Sequence edits to a minibinder against a pyridoxamine 5'-phosphate oxidase N-terminal domain-containing protein

The target was a pyridoxamine 5'-phosphate oxidase N-terminal domain-containing protein from Methanomicrobiales.

Target sequence: MVIMPDNLVALLRDWHSVPVATTGADGMPNVAAKSIMVRDPETIIWGELYFMQTYENLTRHPVASLCVWEWTSPFTAYKVKGRVVIHRHDKVTAALDKRVWAGHTEEFATRIEGMAAVVLTVEEIYDQTPRLEAAGKRIA

Starting binder sequence: EDEKFDEFELFNLKNFLYGVAFEKGVDVFSVRRLIRALQEPDRGRAARAVFRSMSRRDRRAVLAELAKAIRKADPEFAQVLERLRRYLLSR

The predicted pose of the binder on its target:
Amino acid sequence: MVIMPDNLVALLRDWHSVPVATTGADGMPNVAAKSIMVRDPETIIWGELYFMQTYENLTRHPVASLCVWEWTSPFTAYKVKGRVVIHRHDKVTAALDKRVWAGHTEEFATRIEGMAAVVLTVEEIYDQTPRLEAAGKRIA
Amino acid sequence: EDEKFDEFELFNLKNFLYGVAFEKGVDVFSVRRLIRALQEPDRGRAARAVFRSMSRRDRRAVLAELAKAIRKADPEFAQVLERLRRYLLSR
């Protein structure tokens, strides 16, 4: 089990969204910005509301990569890879729907019934900070 | 001391604060710093320090949108917004 360091957790929590990469059926990469929640230092969660390419790719190939970085000094950057489990119509999605919608106004309540919860278990963490050795070092 | 925000509360606060930035033109890096401060052990002091470093225009926009959201939000989230407001305005 891989544990994210505190600074990585903080970065994932304080940005509006992060790019999430998935693999298409033809091997074509897909990337989309996702507003994510860190449930615990091993687990990243986001919702799929519109069931588009990210969702389709994960249904077929349940692995994802994401990155996040610090814009200011000192610059730091991370890459995370992990395996995904998609939840629908269960207690995971019910808890997410209830607590997330509690923070929304009425105008968002009519968008989609039954959001899917994407739960990523972290498997690999890389230091992507640009340094003299810029190859990206695996740190867990 | 300062009551911790759980992961759902922080997520909802993040979405609210970035919403204020996108809709009212508040500096997004100030919002990011504010959210980081809310994750600190001394979050009330940390958040207030960030808030006081923001322009008067941005501070007014945040407070105005907080007041509106507190009136409209579901009771659970309204209390989270009130906690944020108290942190920003405390001495």

All structures and binding effects were computed, and none was tested experimentally.

Step 1 changed N to F at position 12, in the binder's first helix. With this edit, predicted binding weakened sharply. N12 had hydrogen-bonded to the backbone of target R99, and the variant could not be placed reliably on the target. Phenylalanine is bulkier and lacks the amide for that bond, either of which may have mattered.

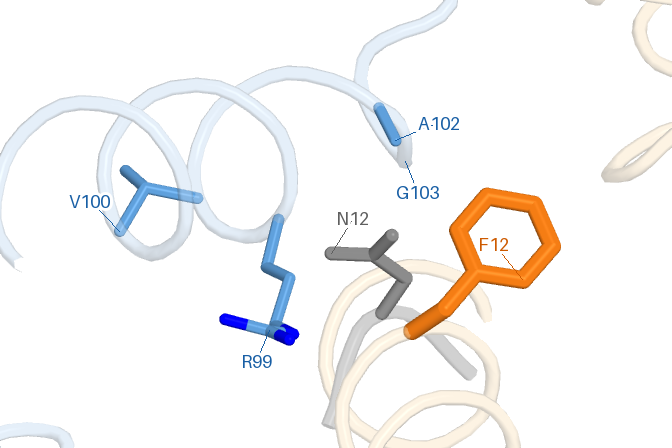
N to F at position 12 near target R99, V100, A102 and G103, with the old side chain in gray, the new one in orange and target residues in blue. Throughout, dashed lines are the polar contacts of just the one model drawn; a bond that most other predictions lack is treated as absent in the text.

Step 2 introduced R to Y at position 32 and I to H at position 35, both in the second helix, and decreased predicted affinity. R32 had formed salt bridges with target D14 and E70 and rested against target D14 and W15. Y32 still touched D14 and hydrogen-bonded to E70, while H35 replaced isoleucine's packing on D14 with a hydrogen bond. Neutral hydrogen bonds may have been a poor substitute for charge pairing, although the edits were not separated.

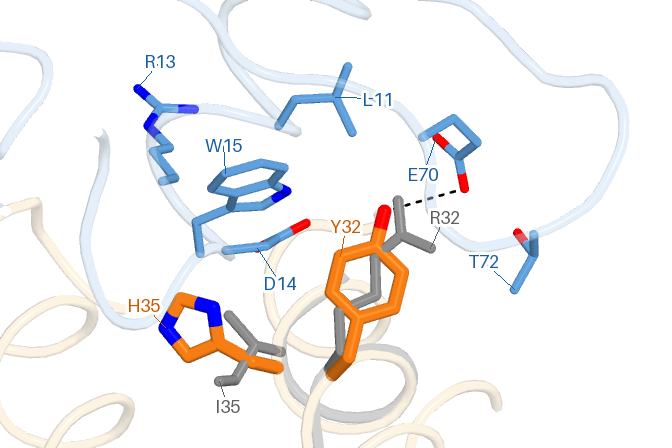
R to Y at position 32 and I to H at position 35, near target D14, W15 and E70.

Step 3, I to R at position 35, rendered the binder much less potent in the model than the current lead, still the starting design. I35 had lain against target D14, and the variant had no dependable bound arrangement. Arginine might seem suited to an aspartate, but binder R32 and R36 already paired with it, so more bulk and positive charge may have crowded the site.

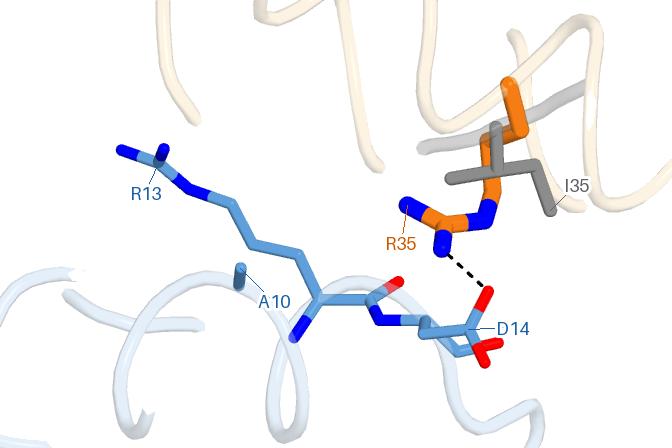
I to R at position 35, near target A10, R13 and D14.

In step 4, R to H at position 32, the variant's computed affinity sank far below that of the current lead. Its position on the target was uncertain. Histidine is shorter and mostly neutral, and probably could not bridge target D14 and E70 as arginine had.

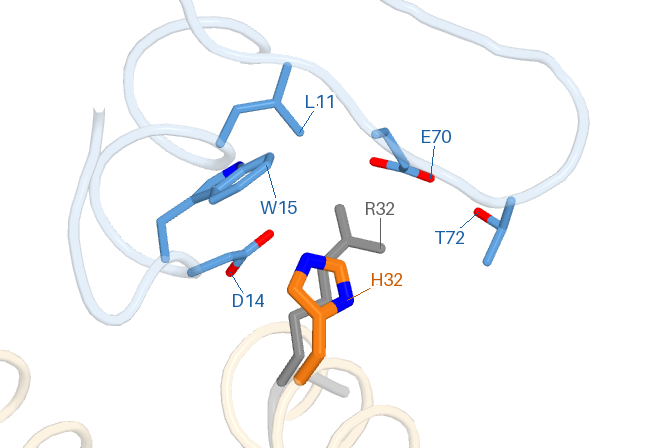
R to H at position 32, near target D14, W15 and E70.

After step 5, F to A at position 11 and R to M at position 36, predicted binding was greatly reduced. F11, in the first helix, had covered target S35, I36, M37 and V100. R36, in the second, had touched target A10 and formed a salt bridge with target D14. No credible complex emerged, and the loss of the ring, the charge or both could have been responsible.

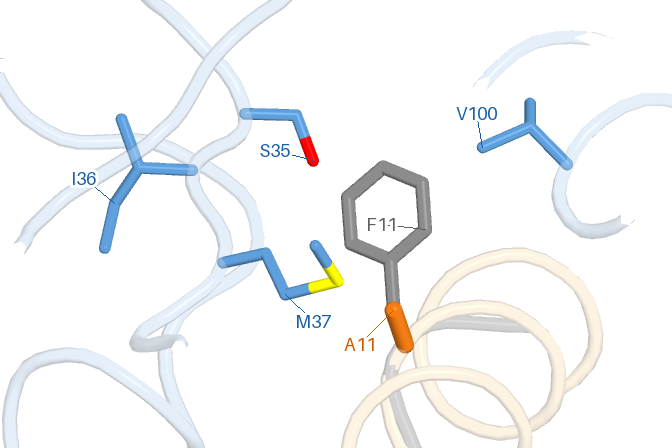
F to A at position 11, with the variant laid onto the earlier design's pose, near target S35, I36, M37 and V100.

Step 6 changed K to E at position 14, in the first helix, and the variant was predicted to bind far more weakly than the current lead. K14 had lain against target W15 and hydrogen-bonded to the backbone of target W15 and I36. The variant did not dock convincingly, plausibly because glutamate cannot donate hydrogen bonds to backbone carbonyls as lysine does.

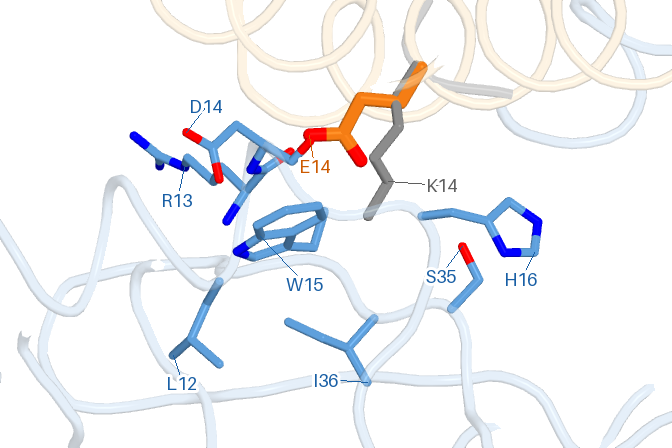
K to E at position 14, with the variant overlaid on the earlier design's pose, near target W15, H16, S35 and I36.

With step 7, F to L at position 8 and K to R at position 14, modeled binding probably weakened. F8, in the first helix, had packed against target M37, A95, L96 and R99, whereas L8 reached only M37 and R99. R14 kept lysine's backbone bonds and added hydrogen bonds to target S35 and the backbone of target L12 and R13. The salt bridge from binder D6 to target R99 disappeared. Reduced nonpolar coverage may have outweighed the new bonds, but neither edit was tried alone.

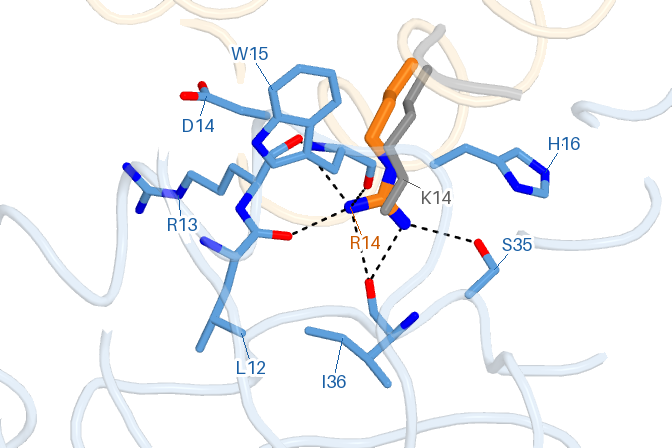
K to R at position 14, near target L12, R13, W15, H16, S35 and I36.

Introducing E to T at position 76, in the fifth helix, decreased predicted affinity in step 8. E76 had formed a salt bridge with target R99, while the short, neutral threonine only grazed target A102. The lost charge pair was the likely cause.

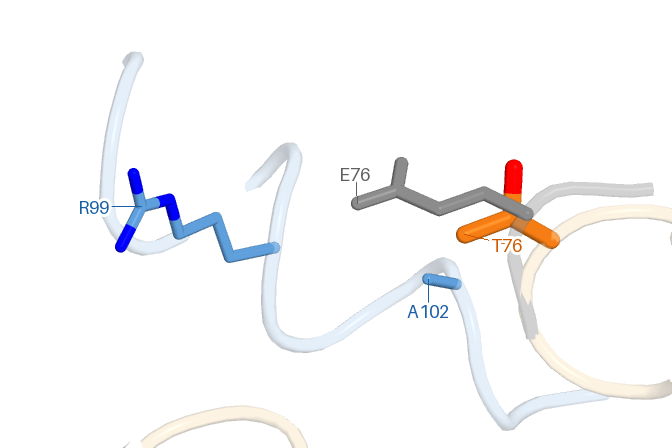
E to T at position 76, near target R99 and A102.

Step 9, K to L at position 14 and F to T at position 22, left the binder far less potent in the prediction, with no reliable placement. Leucine could not make lysine's hydrogen bonds to the target backbone. Threonine removed the first-helix ring that had rested on target H16. Either loss could have contributed.

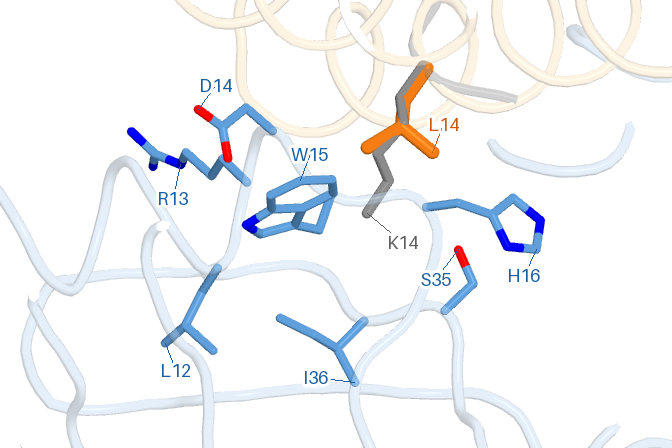
K to L at position 14, with the variant superimposed on the earlier design's pose, near target W15, H16, S35 and I36.

In step 10, I to F at position 35, predicted affinity fell well below that of the current lead. F35 gave up the packing on target D14 and only brushed target R13. Binder R36 lost its contact with target A10, and binder Q39 its contact with target R13. Despite new salt bridges elsewhere, the larger ring appeared to disturb the fit of the second helix.

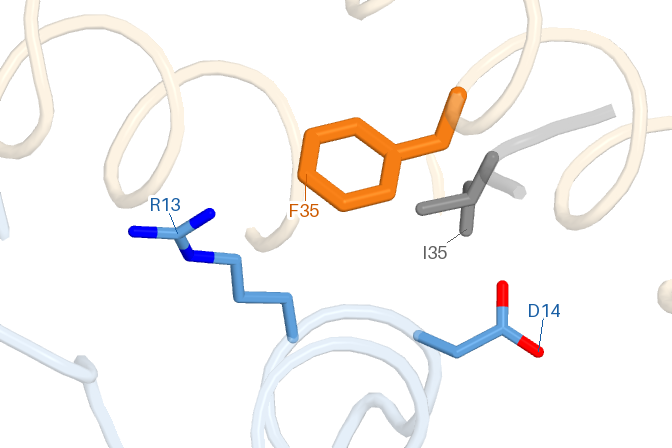
F replacing I at position 35, near target R13 and D14.

After step 11, F to I at position 11 and F to V at position 29, computed binding was much reduced. F11 had spanned the target patch around M37 and V100, and F29, in the second helix, had leaned on target W15. The variant had no trustworthy bound structure. Smaller branched side chains may have covered these surfaces poorly, although the separate effects were unknown.

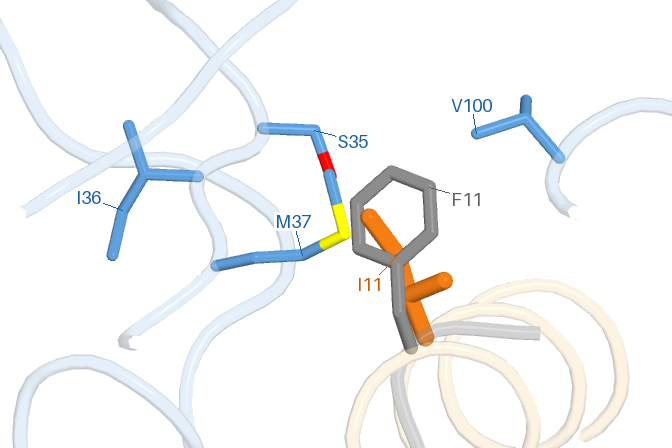
F to I at position 11, near target S35, I36, M37 and V100.

Step 12 changed F to N at position 11, and the variant bound more weakly than the current lead in the model. N11 hydrogen-bonded to target S35 and still touched M37, but no longer reached I36 or V100. Binder E7 gained contacts with target R13 and V38. These additions apparently did not make up for the ring's broad nonpolar contact.

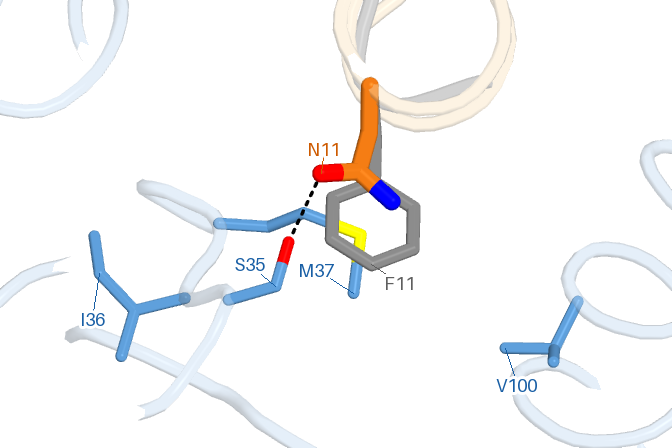
F to N at position 11, near target S35, I36, M37 and V100.

With step 13, I to Q at position 35, predicted binding weakened greatly. Isoleucine's contact with target D14 gave way to an unresolved binding arrangement. Together with the arginine and phenylalanine results, this suggested a preference for a compact nonpolar side chain.

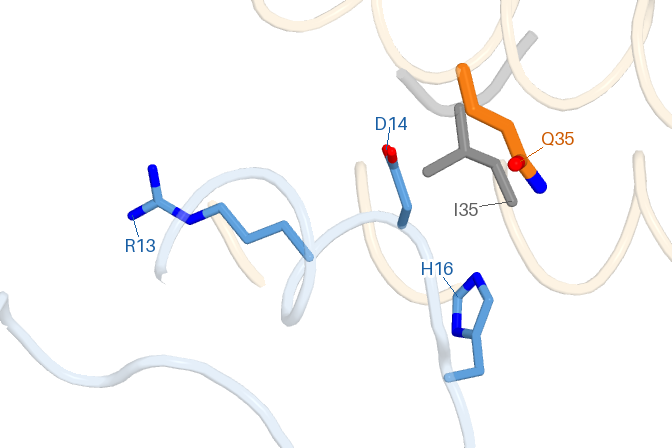
I to Q at position 35, near target R13, D14 and H16.

Step 14 introduced D to K at position 74 and V to N at position 80, and increased predicted affinity. In the loop before the fifth helix, binder D74 had touched target A102. K74 instead lay against target W101 and E106 and formed a salt bridge with E106. Position 80, in the fifth helix, made no consistent target contact before or after. The new charge pair was a plausible explanation, though an indirect contribution from N80 could not be excluded. This variant became the current lead, and both edits were carried forward.

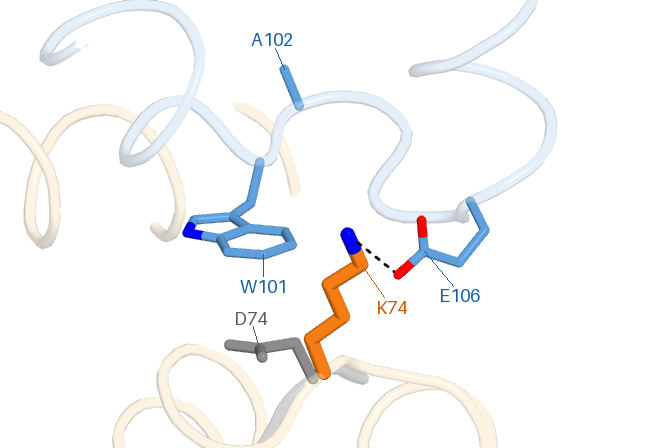
D to K at position 74, near target W101, A102 and E106.

Step 15, K to E at position 74, made the binder less potent in the model than the current lead. E74 lost the salt bridge to target E106 and barely reached target W101 and A102. The bond from binder K14 to the target I36 backbone also vanished. Because N80 was unchanged, the comparison supported a role for lysine itself, probably through its positive charge.

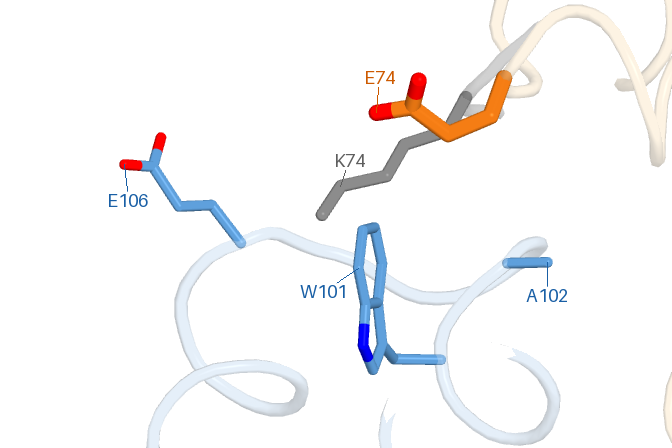
K to E at position 74, near target W101, A102 and E106.

In step 16, L to H at position 10, predicted affinity rose above that of the current lead. L10, in the first helix, had only packed against target R13. H10 kept that contact and added a hydrogen bond to the R13 backbone, while binder Q39 gained hydrogen bonds to target R13 and the target A10 backbone. A ring able both to pack and to hydrogen-bond seemed to suit this polar site. The edit joined the current lead.

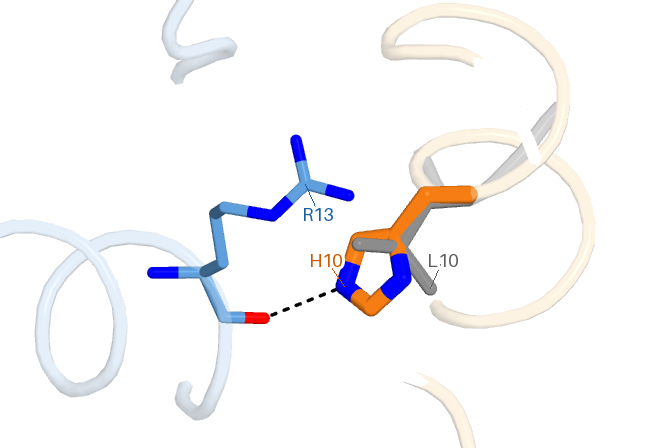
L to H at position 10, beside target R13.

After step 17, I to A at position 35 and K to E at position 74, modeled binding was sharply reduced. A35 still touched target D14, but E74 lost the pairing with target E106, and binder E76 lost its salt bridge to target R99. Glutamate at 74 had already been unfavorable alone. The larger drop suggested an added cost from alanine, although the current lead had changed in between.

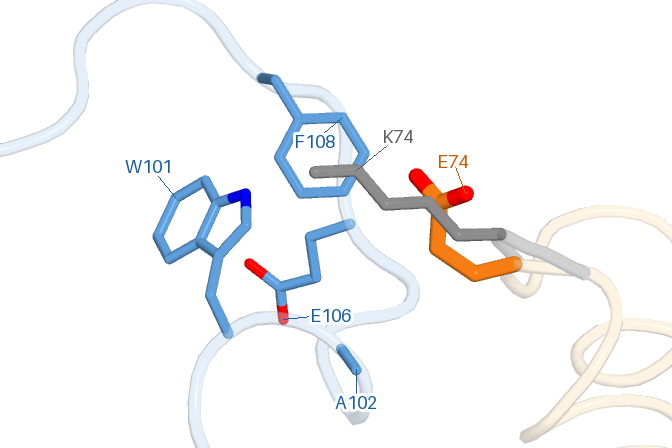
K to E at position 74, near target W101, A102, E106 and F108.

Step 18 changed Y to W at position 18, in the first helix, and the variant was predicted to bind more tightly than the current lead. Like tyrosine, W18 hydrogen-bonded to the target D14 backbone and packed against target W15 and H16. Binder N15 gained a hydrogen bond to target S35, and binder F29 shifted from target W15 to T72. The larger ring may have filled the site better, but its unchanged partners left the gain partly unexplained. The edit was carried forward.

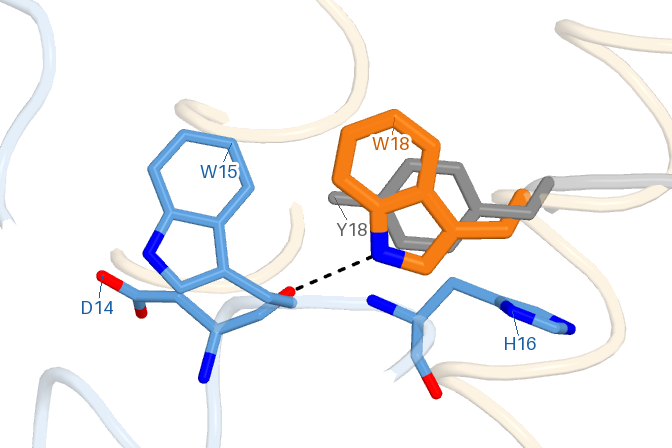
Y to W at position 18, near target D14, W15 and H16.

With step 19, E to D at position 7 and N to Q at position 12, predicted binding weakened substantially. E7, in the first helix, had touched target M37 and R39. D7 lost M37 but formed a salt bridge with R39, and Q12 kept the hydrogen bond to the target R99 backbone. These modest contact changes did not explain so large a decline.

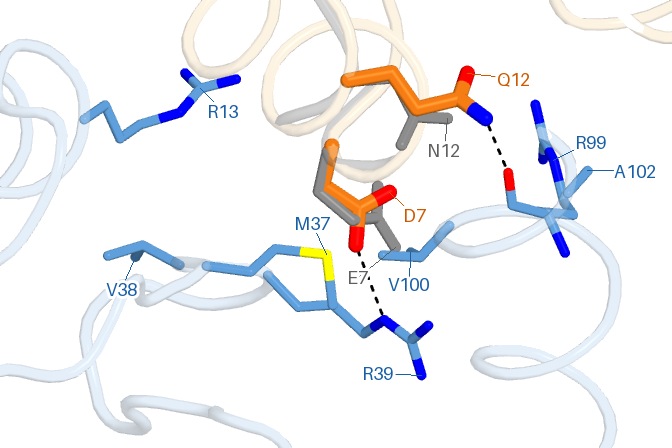
N to Q at position 12 and E to D at position 7, near target M37, R39 and R99.

The best design was the one from step 18, combining H10, W18, K74 and N80. It was predicted to bind far better than the starting design, and its interface was modeled with confidence.

Final binder sequence: EDEKFDEFEHFNLKNFLWGVAFEKGVDVFSVRRLIRALQEPDRGRAARAVFRSMSRRDRRAVLAELAKAIRKAKPEFAQNLERLRRYLLSR

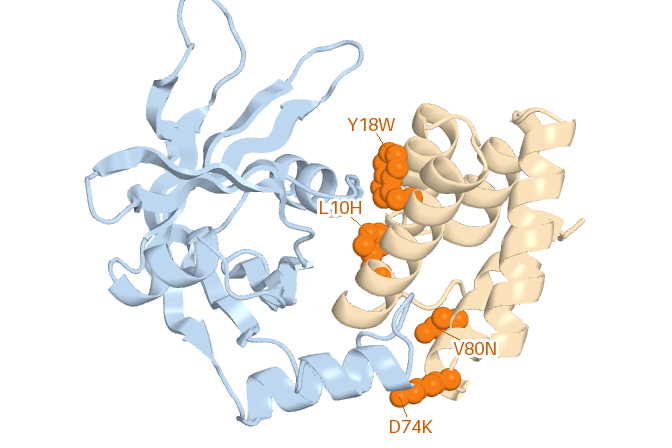
The final complex, with the target in pale blue, the binder in pale orange and side chains that differ from the start as orange spheres.

Overall, the predictions favored a first helix that combined aromatic packing with hydrogen bonds to the target backbone. Binder F11, and less certainly F8, suited the nonpolar surface around target M37 and V100, and W18 suited target W15 and H16. Binder H10, N12 and K14 supplied bonds to the backbone at target R13, R99, and W15 and I36, respectively. On the second helix, the predictions favored R32 against target D14 and E70, with I35 and the salt-bridging R36 alongside. Farther along, they favored an acidic residue at binder position 76 for target R99, and lysine at 74 near target W101 and E106, although only its W101 contact remained in the final model.

The predictions disfavored smaller side chains at binder position 11, phenylalanine at 12, glutamate at 14 or 74, and loss of charge at 32 or 76. Every variant that replaced I35 also fared worse, even when the new residue looked like a good partner for target D14.